# Side-chain swaps in a minibinder against a FeoA-like protein

The target is the ferrous iron transporter FeoA-like domain-containing protein from Vulcanisaeta.

Target sequence: MSVNNEYISINRVPNNSLVKIVKLGSDRLIDLGLMTGSVIRVLISTPCGPVLVQREDGSVIVLDADIASSTLVSIISRPEPARHRHRRRWGWSH

Starting binder: EKNILRLILRIIRPVVVVLIKEAKSPEEFKERLKREAKLLMKNLKDDNHKKIIKFVIYFAASAYSNGMSPEMIEEPFDEIEKLL

Predicted starting complex, target first:
């Protein structure tokens, strides 16, 4: 399937997915250094709930449930079930 | 502070395991876990680190409400600690 819904709420994204922010759910995300076009990794998402994300610099932040529900992203890559994850260049080696 | 955050998570994990066995309602689970975590969070100054602990409380309470056994909760904690 070539595509898709390009945009889904960030709390519906599978764990460990790499996403690009398409729409911010709140201006408060700008204070955290996130804006449209930002690339982040969704570490743990909960249905209709808060989401734990990792920014490019490796730092981990929480998006509250309301913000996560209204933040739209497009998925860049989904995780594979691998025993040893490949080291990611965008913040894992911080 | 990140090492302090990791230490707090290691202290909270056994509390979650005990509460899964002992709590009689999701409300009791959440209140007791919040109480234990509140004291520990005084050692954190970064609001984002405090939010990570609050996320863990929410996640654990959700898992309790969905009937996760004590043995099953350990793997998510391992995953969270790896990411920090």
């Amino acid at each position: 399937m070539s595509v898709n819904n390009e945009y889904i709420s960030i709390n519906r994204v599978p764990n460990n997915s790499l996403v690009k922010i398409v729409k911010l759910g709140s201006d408060r995300l700008i204070d955290l250094g996130l804006m449209t076009g930002s690339v982040i990794r969704v570490l743990i998402s909960t249905p209709c709930g808060p989401v734990l994300v990792q920014r490019e610099d490796g730092s981990v932040i929480v998006l509250d449930a309301d913000i996560a529900s209204s933040t739209l992203v497009s998925i860049i890559s989904r995780p594979e079930p691998a025993r040893h994850r490949h080291r990611r260049r965008w913040g894992w080696s911080h | 502070e990140k090492n302090i955050l990791r230490l707090i998570l290691r202290i909270i994990r056994p509390v979650v395991v005990v509460l899964i066995k002992e709590a009689k309602s999701p409300e009791e689970f959440k209140e007791r876990l919040k109480r234990e975590a509140k004291l520990l969070m005084k050692n954190l100054k970064d609001d984002n680190h405090k939010k990570i602990i609050k996320f863990v409380i929410y996640f654990a309470a959700s898992a309790y409400s969905n009937g996760m056994s004590p043995e099953m909760i350990e793997e998510p904690f391992d995953e969270i600690e790896k990411l920090l």

Every structure here, and every verdict on how a swap affects binding, is computed rather than measured.

## Leucine 83 to valine

Binder Leu83, in helix 4, rests against target Leu43. Swapping it for valine is computed to be strongly favorable, and this variant becomes the current lead. Val83 touches target Leu43, Gln54 and Val60, so the shorter branched side chain probably nests better. Binder Lys51 loses its salt bridge to target Asp64 in this model.

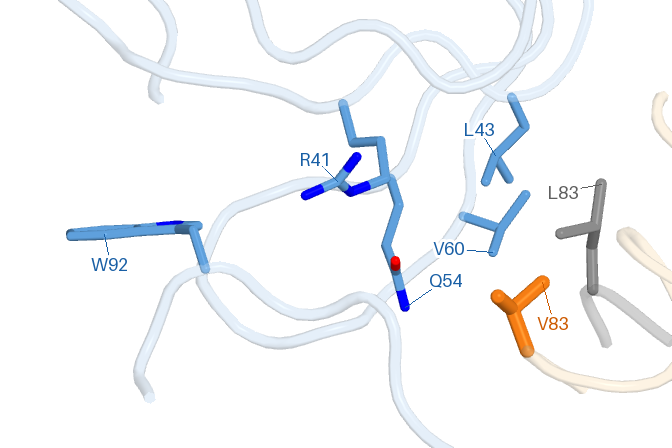
Leucine 83 (gray) to valine (orange), with target Leu43, Gln54 and Val60 in blue. Here and below, any dashes link polar atoms that lie close in one sampled model; the text follows the consensus of the predictions, so the two can differ.

## Lysine 2 to arginine, serine 62 to arginine

Neither binder Lys2 (helix 1) nor Ser62 (helix 3) has a lasting target contact. Together the swaps are predicted to improve binding, and both are kept. Arg62 hydrogen-bonds to the backbone of target Pro47 and lies against target Pro47 and Trp92, while binder Phe59 and Met68 pick up tryptophans in the target's tail. Arg2 makes no such contacts, so Arg62 is the likelier contributor, though neither is tested alone.

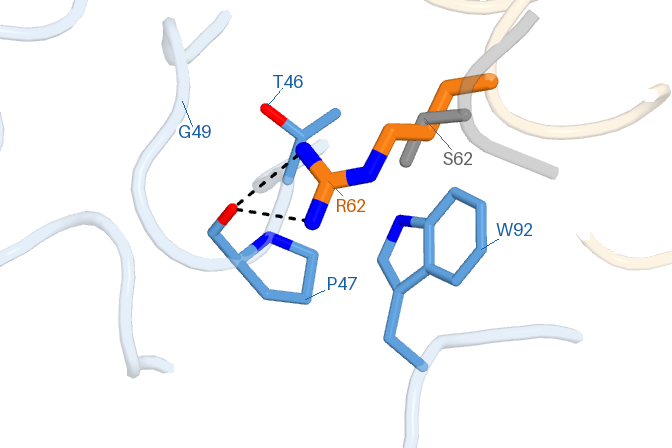
Serine 62 to arginine, beside target Pro47 and Trp92.

## Tyrosine 58 to tryptophan

Binder Tyr58, in helix 3, covers target Thr46 and Pro50. The tryptophan variant underperforms the current lead in silico and is dropped. Trp58 keeps both partners, but binder Phe55 loses target Thr46 and binder Phe59 leaves the tail tryptophans. The larger ring may displace its neighbors.

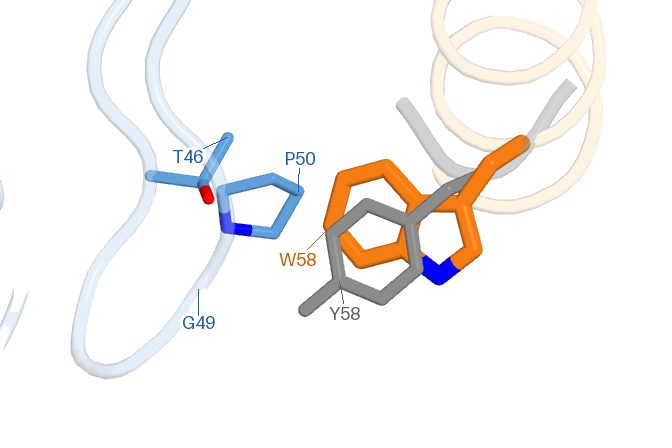
Tyrosine 58 to tryptophan, with target Thr46 and Pro50.

## Aspartate 47 to glycine, lysine 51 to glutamine

In binder helix 3, Asp47 has no regular partner. Lys51 touches target Val62, sits near the like-charged target Arg28 and, in the current lead, again pairs with target Asp64. The double swap is computed to be unfavorable. The binder docks differently, with Gln51 against target Val60 and hydrogen-bonded to the Val62 backbone. Either the lost salt bridge or a helix loosened by glycine could be responsible.

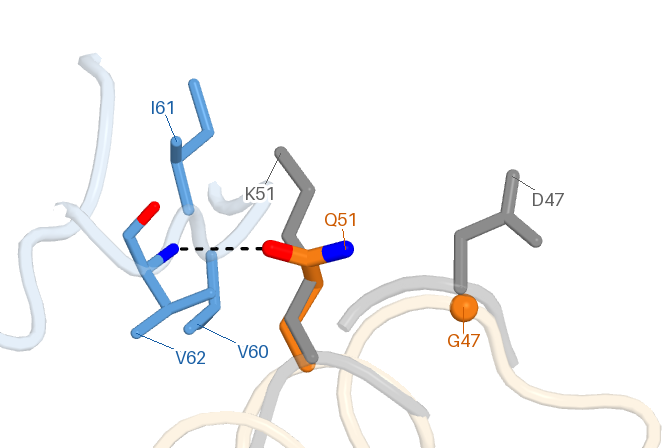
Lysine 51 to glutamine and aspartate 47 to glycine near target Val60 and Val62, with the old binder overlaid on the new pose.

## Phenylalanine 55 to lysine

Binder Phe55, in helix 3, sits among target strand residues Ile44, Thr46, Pro50, Val51, Leu52 and Val62. Lysine here is predicted to impair binding severely. No reliable docked arrangement emerges, plausibly because burying a charge in this largely nonpolar patch is costly.

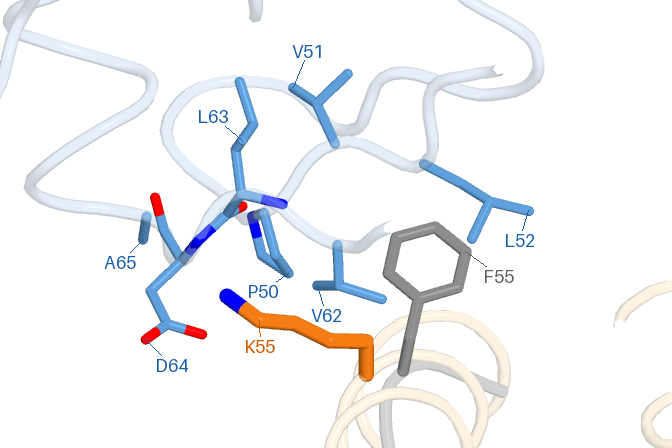
Phenylalanine 55 to lysine, overlaid on the earlier pose near target Pro50, Leu52 and Val62.

## Proline 76 to leucine

Binder Pro76, in helix 4, only grazes target Ile44. With leucine, the variant underperforms badly in silico. Leu76 makes fuller contact with Ile44, but binder Phe59, Arg62 and Met68 lose contacts with the target's tail tryptophans. Removing proline may alter how helix 4 sits.

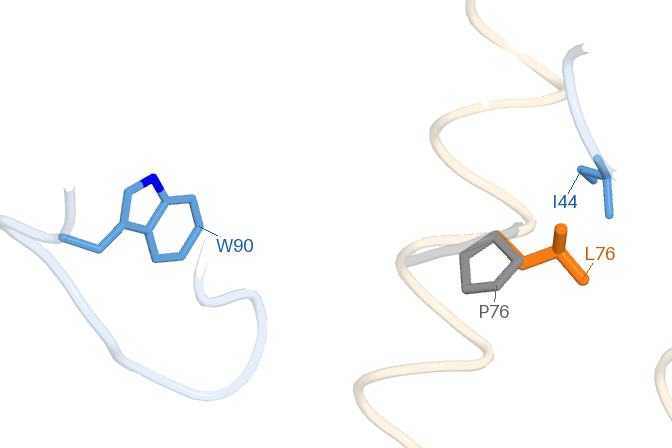
Proline 76 to leucine, with target Ile44 and Trp90.

## Lysine 51 to glutamine, proline 76 to leucine

Binder Lys51 meets target Val62 and Asp64, while binder Pro76 brushes target Ile44. This pairing is computed to be strongly unfavorable. Gln51 retains Val62 without the salt bridge, and Leu76 lies against target Trp90. Binder Ile80 and Val83 lose target Leu52 and Gln54 respectively, which suggests a disturbed helix 4.

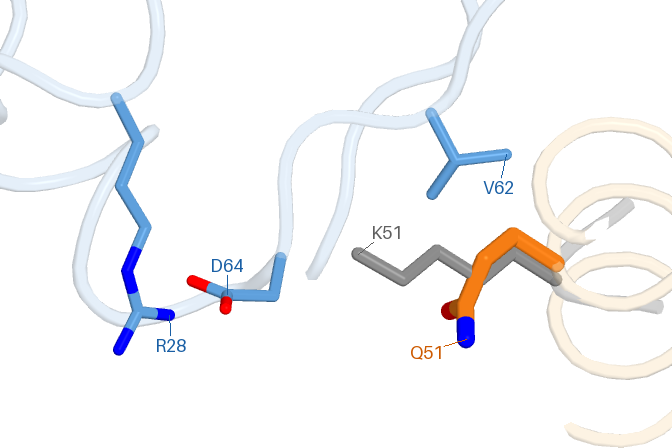
Lysine 51 to glutamine, with target Arg28, Val62 and Asp64.

## Valine 17 to leucine

Binder Val17, in helix 1, has no persistent target contact. Leucine leaves predicted binding essentially unchanged, so the current lead stands. Leu17 also stays off the interface, and the contacts gained and lost elsewhere apparently balance.

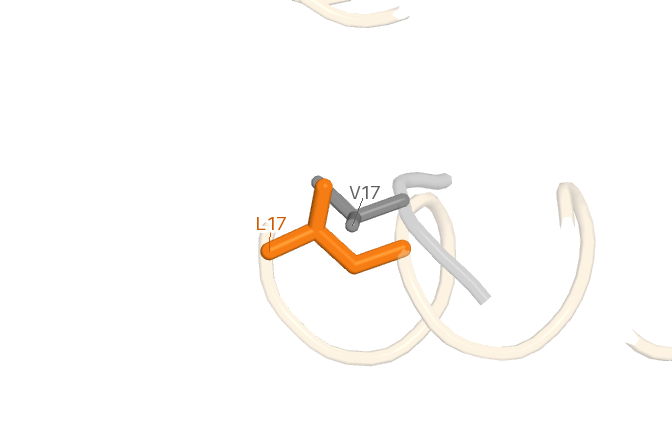
Valine 17 to leucine, with no target residue near enough to draw.

## Asparagine 48 to isoleucine, isoleucine 80 to valine

Binder Asn48 (helix 3) hydrogen-bonds to the backbone of target Val60 and touches target Ile61. Binder Ile80 (helix 4) leans on target Ile44 and Leu52. These swaps are predicted to impair binding sharply. The binder shifts, with Ile48 just skimming Val60 and Val80 scarcely reaching Leu52. An isoleucine side chain cannot hydrogen-bond and valine has less reach, so both may contribute.

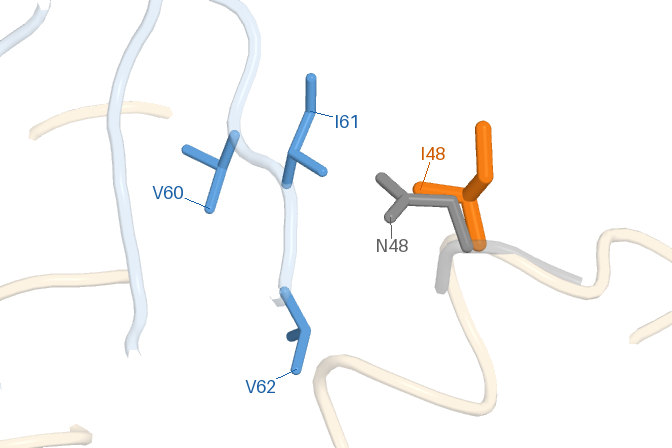
Asparagine 48 to isoleucine, beside target Val60, Ile61 and Val62.

## Phenylalanine 55 to histidine, glutamate 75 to methionine

Binder Phe55 fills the nonpolar patch around target Leu52, and binder Glu75 (helix 4) glances off target Arg88. In silico the variant underperforms by a wide margin, with no dependable pose. Histidine may be too small and polar for the patch, though methionine's effect cannot be separated.

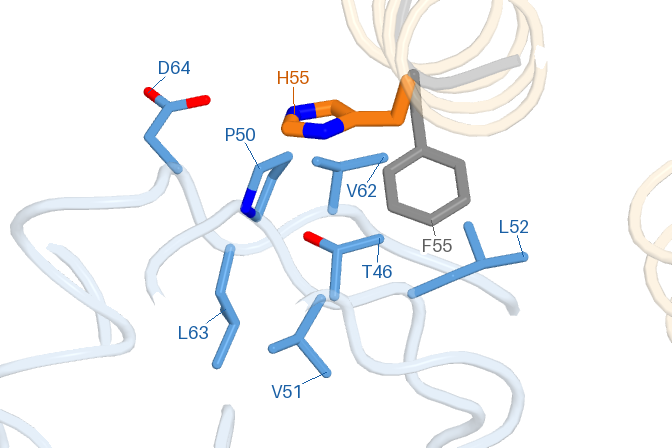
Phenylalanine 55 to histidine, overlaid on the earlier pose near target Pro50, Leu52 and Val62.

## Phenylalanine 55 to isoleucine, isoleucine 80 to tryptophan

Binder Phe55 and Ile80 both contact target Ile44 and Leu52. Replacing the two is computed to be highly unfavorable, and the binder cannot be placed with confidence. Both new residues are hydrophobic, so shape probably matters too: isoleucine may underfill the patch, or tryptophan may crowd it.

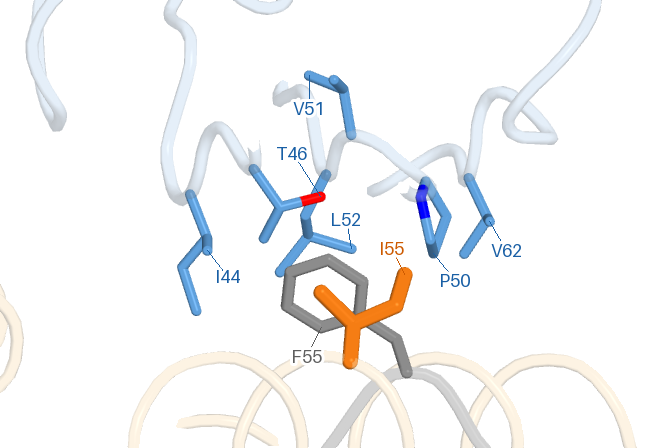
Phenylalanine 55 to isoleucine, with target Ile44, Leu52 and Val62.

## Glutamate 79 to isoleucine

Binder Glu79, in helix 4, makes only marginal contact with target Asn16. The isoleucine variant outperforms in silico and becomes the current lead. Ile79 settles on target Leu43 and Ile44, likely extending the hydrophobic interface where a carboxylate offered little. Nearby, target Ile44 trades contact with binder Ile80 for binder Pro76.

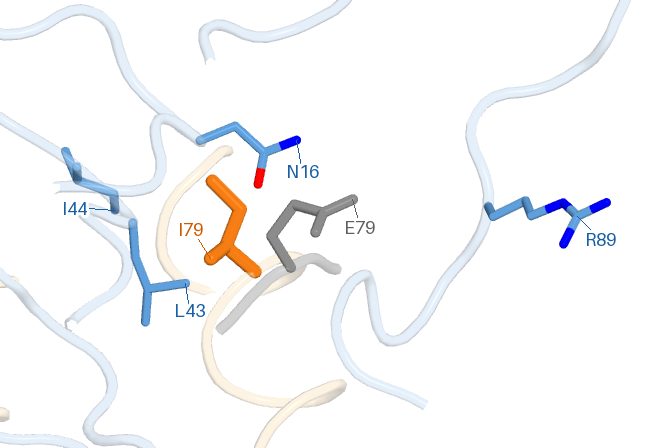
Glutamate 79 to isoleucine, with target Asn16, Leu43 and Ile44.

## Isoleucine 11 to tyrosine, tyrosine 64 to lysine

Binder Ile11 (helix 1) and Tyr64 (helix 3) lack stable target contacts. The pair of swaps is predicted to impair binding. Neither new residue engages the target, yet binder Phe59 loses target Thr46 and binder Arg62 loses its hydrogen bond to target Pro47. An indirect effect through the binder's fold is possible.

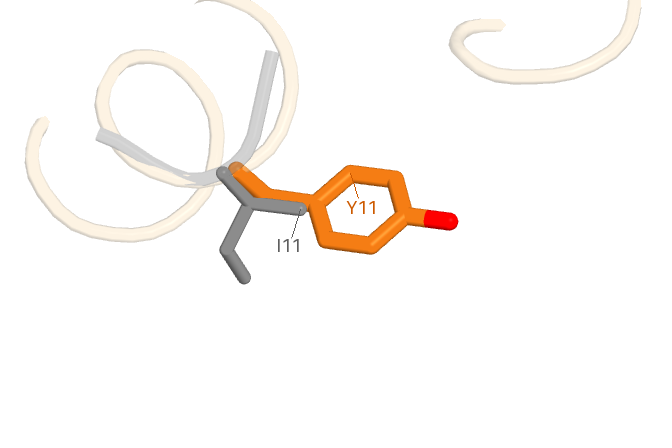
Isoleucine 11 to tyrosine, with no target residue in drawing range.

## Leucine 7 to alanine

Binder Leu7, in helix 1, does not consistently touch the target. Alanine is computed to be about neutral and is not adopted. Ala7 likewise has no target partner, which probably explains the indifference.

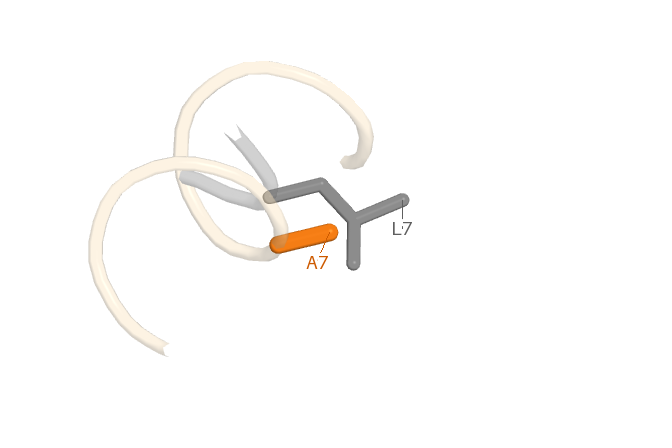
Leucine 7 to alanine, with no target residue close enough to show.

## Phenylalanine 59 to valine

Binder Phe59, in helix 3, now lies on target Ile44 and Thr46. The valine variant roughly matches the current lead in silico and is not carried forward. Val59 hardly reaches either residue, and binder Arg62 loses its hydrogen bond. The contacts do not explain why this is tolerated.

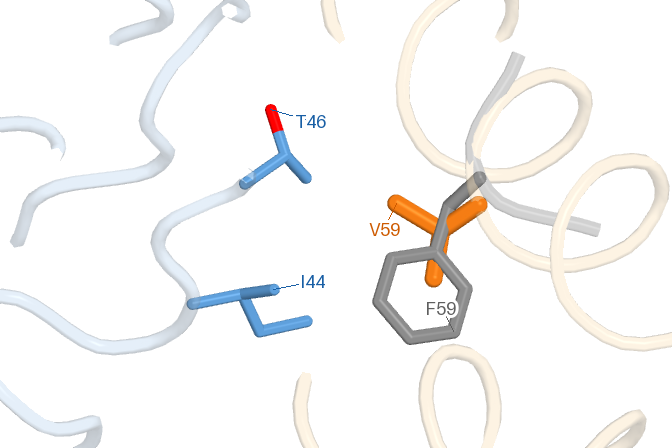
Phenylalanine 59 to valine, with target Ile44 and Thr46.

## Proline 76 to leucine, alongside Ile79

In the current lead, binder Pro76 rests on target Ile44. Leucine is again predicted to impair binding severely. Leu76 keeps that contact, so the contacts offer no explanation. Every variant carrying it fares much worse, which suggests that proline's backbone geometry matters.

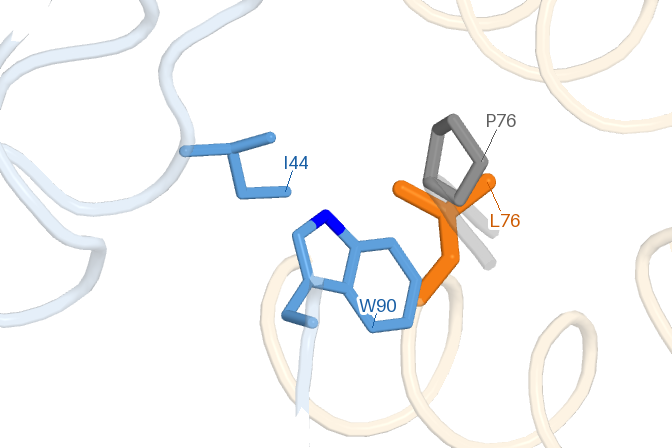
Proline 76 to leucine, near target Ile44 and Trp90.

## The resulting design

The best design carries leucine 83 to valine, lysine 2 to arginine, serine 62 to arginine and glutamate 79 to isoleucine. It far outperforms the starting binder in silico, with a confidently predicted interface.

Final binder: ERNILRLILRIIRPVVVVLIKEAKSPEEFKERLKREAKLLMKNLKDDNHKKIIKFVIYFAARAYSNGMSPEMIEEPFDIIEKVL

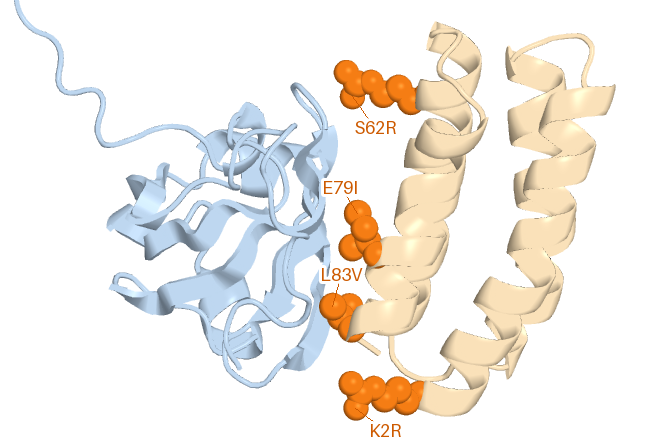
The whole final complex, with the target pale blue, the binder pale orange and the changed side chains as orange spheres.

The predictions favor a binder whose helices 3 and 4 cover the target's nonpolar strands. Binder Phe55 is central, with tyrosine preferred over tryptophan at 58, while position 59 tolerates valine. On helix 4, branched hydrophobic Ile79 and Val83 suit the surface around target Leu43, with Ile80 on target Leu52 and Pro76 on target Ile44.

Around this core, binder Asn48 and Arg62 hydrogen-bond to the target backbone and binder Lys51 pairs with target Asp64, although none of the three is tested alone. The predictions argue against a charge at binder position 55 and leucine at 76. Less directly, they discourage other replacements of Phe55, resizing Ile80, and giving up the polar contacts at 48 and 51.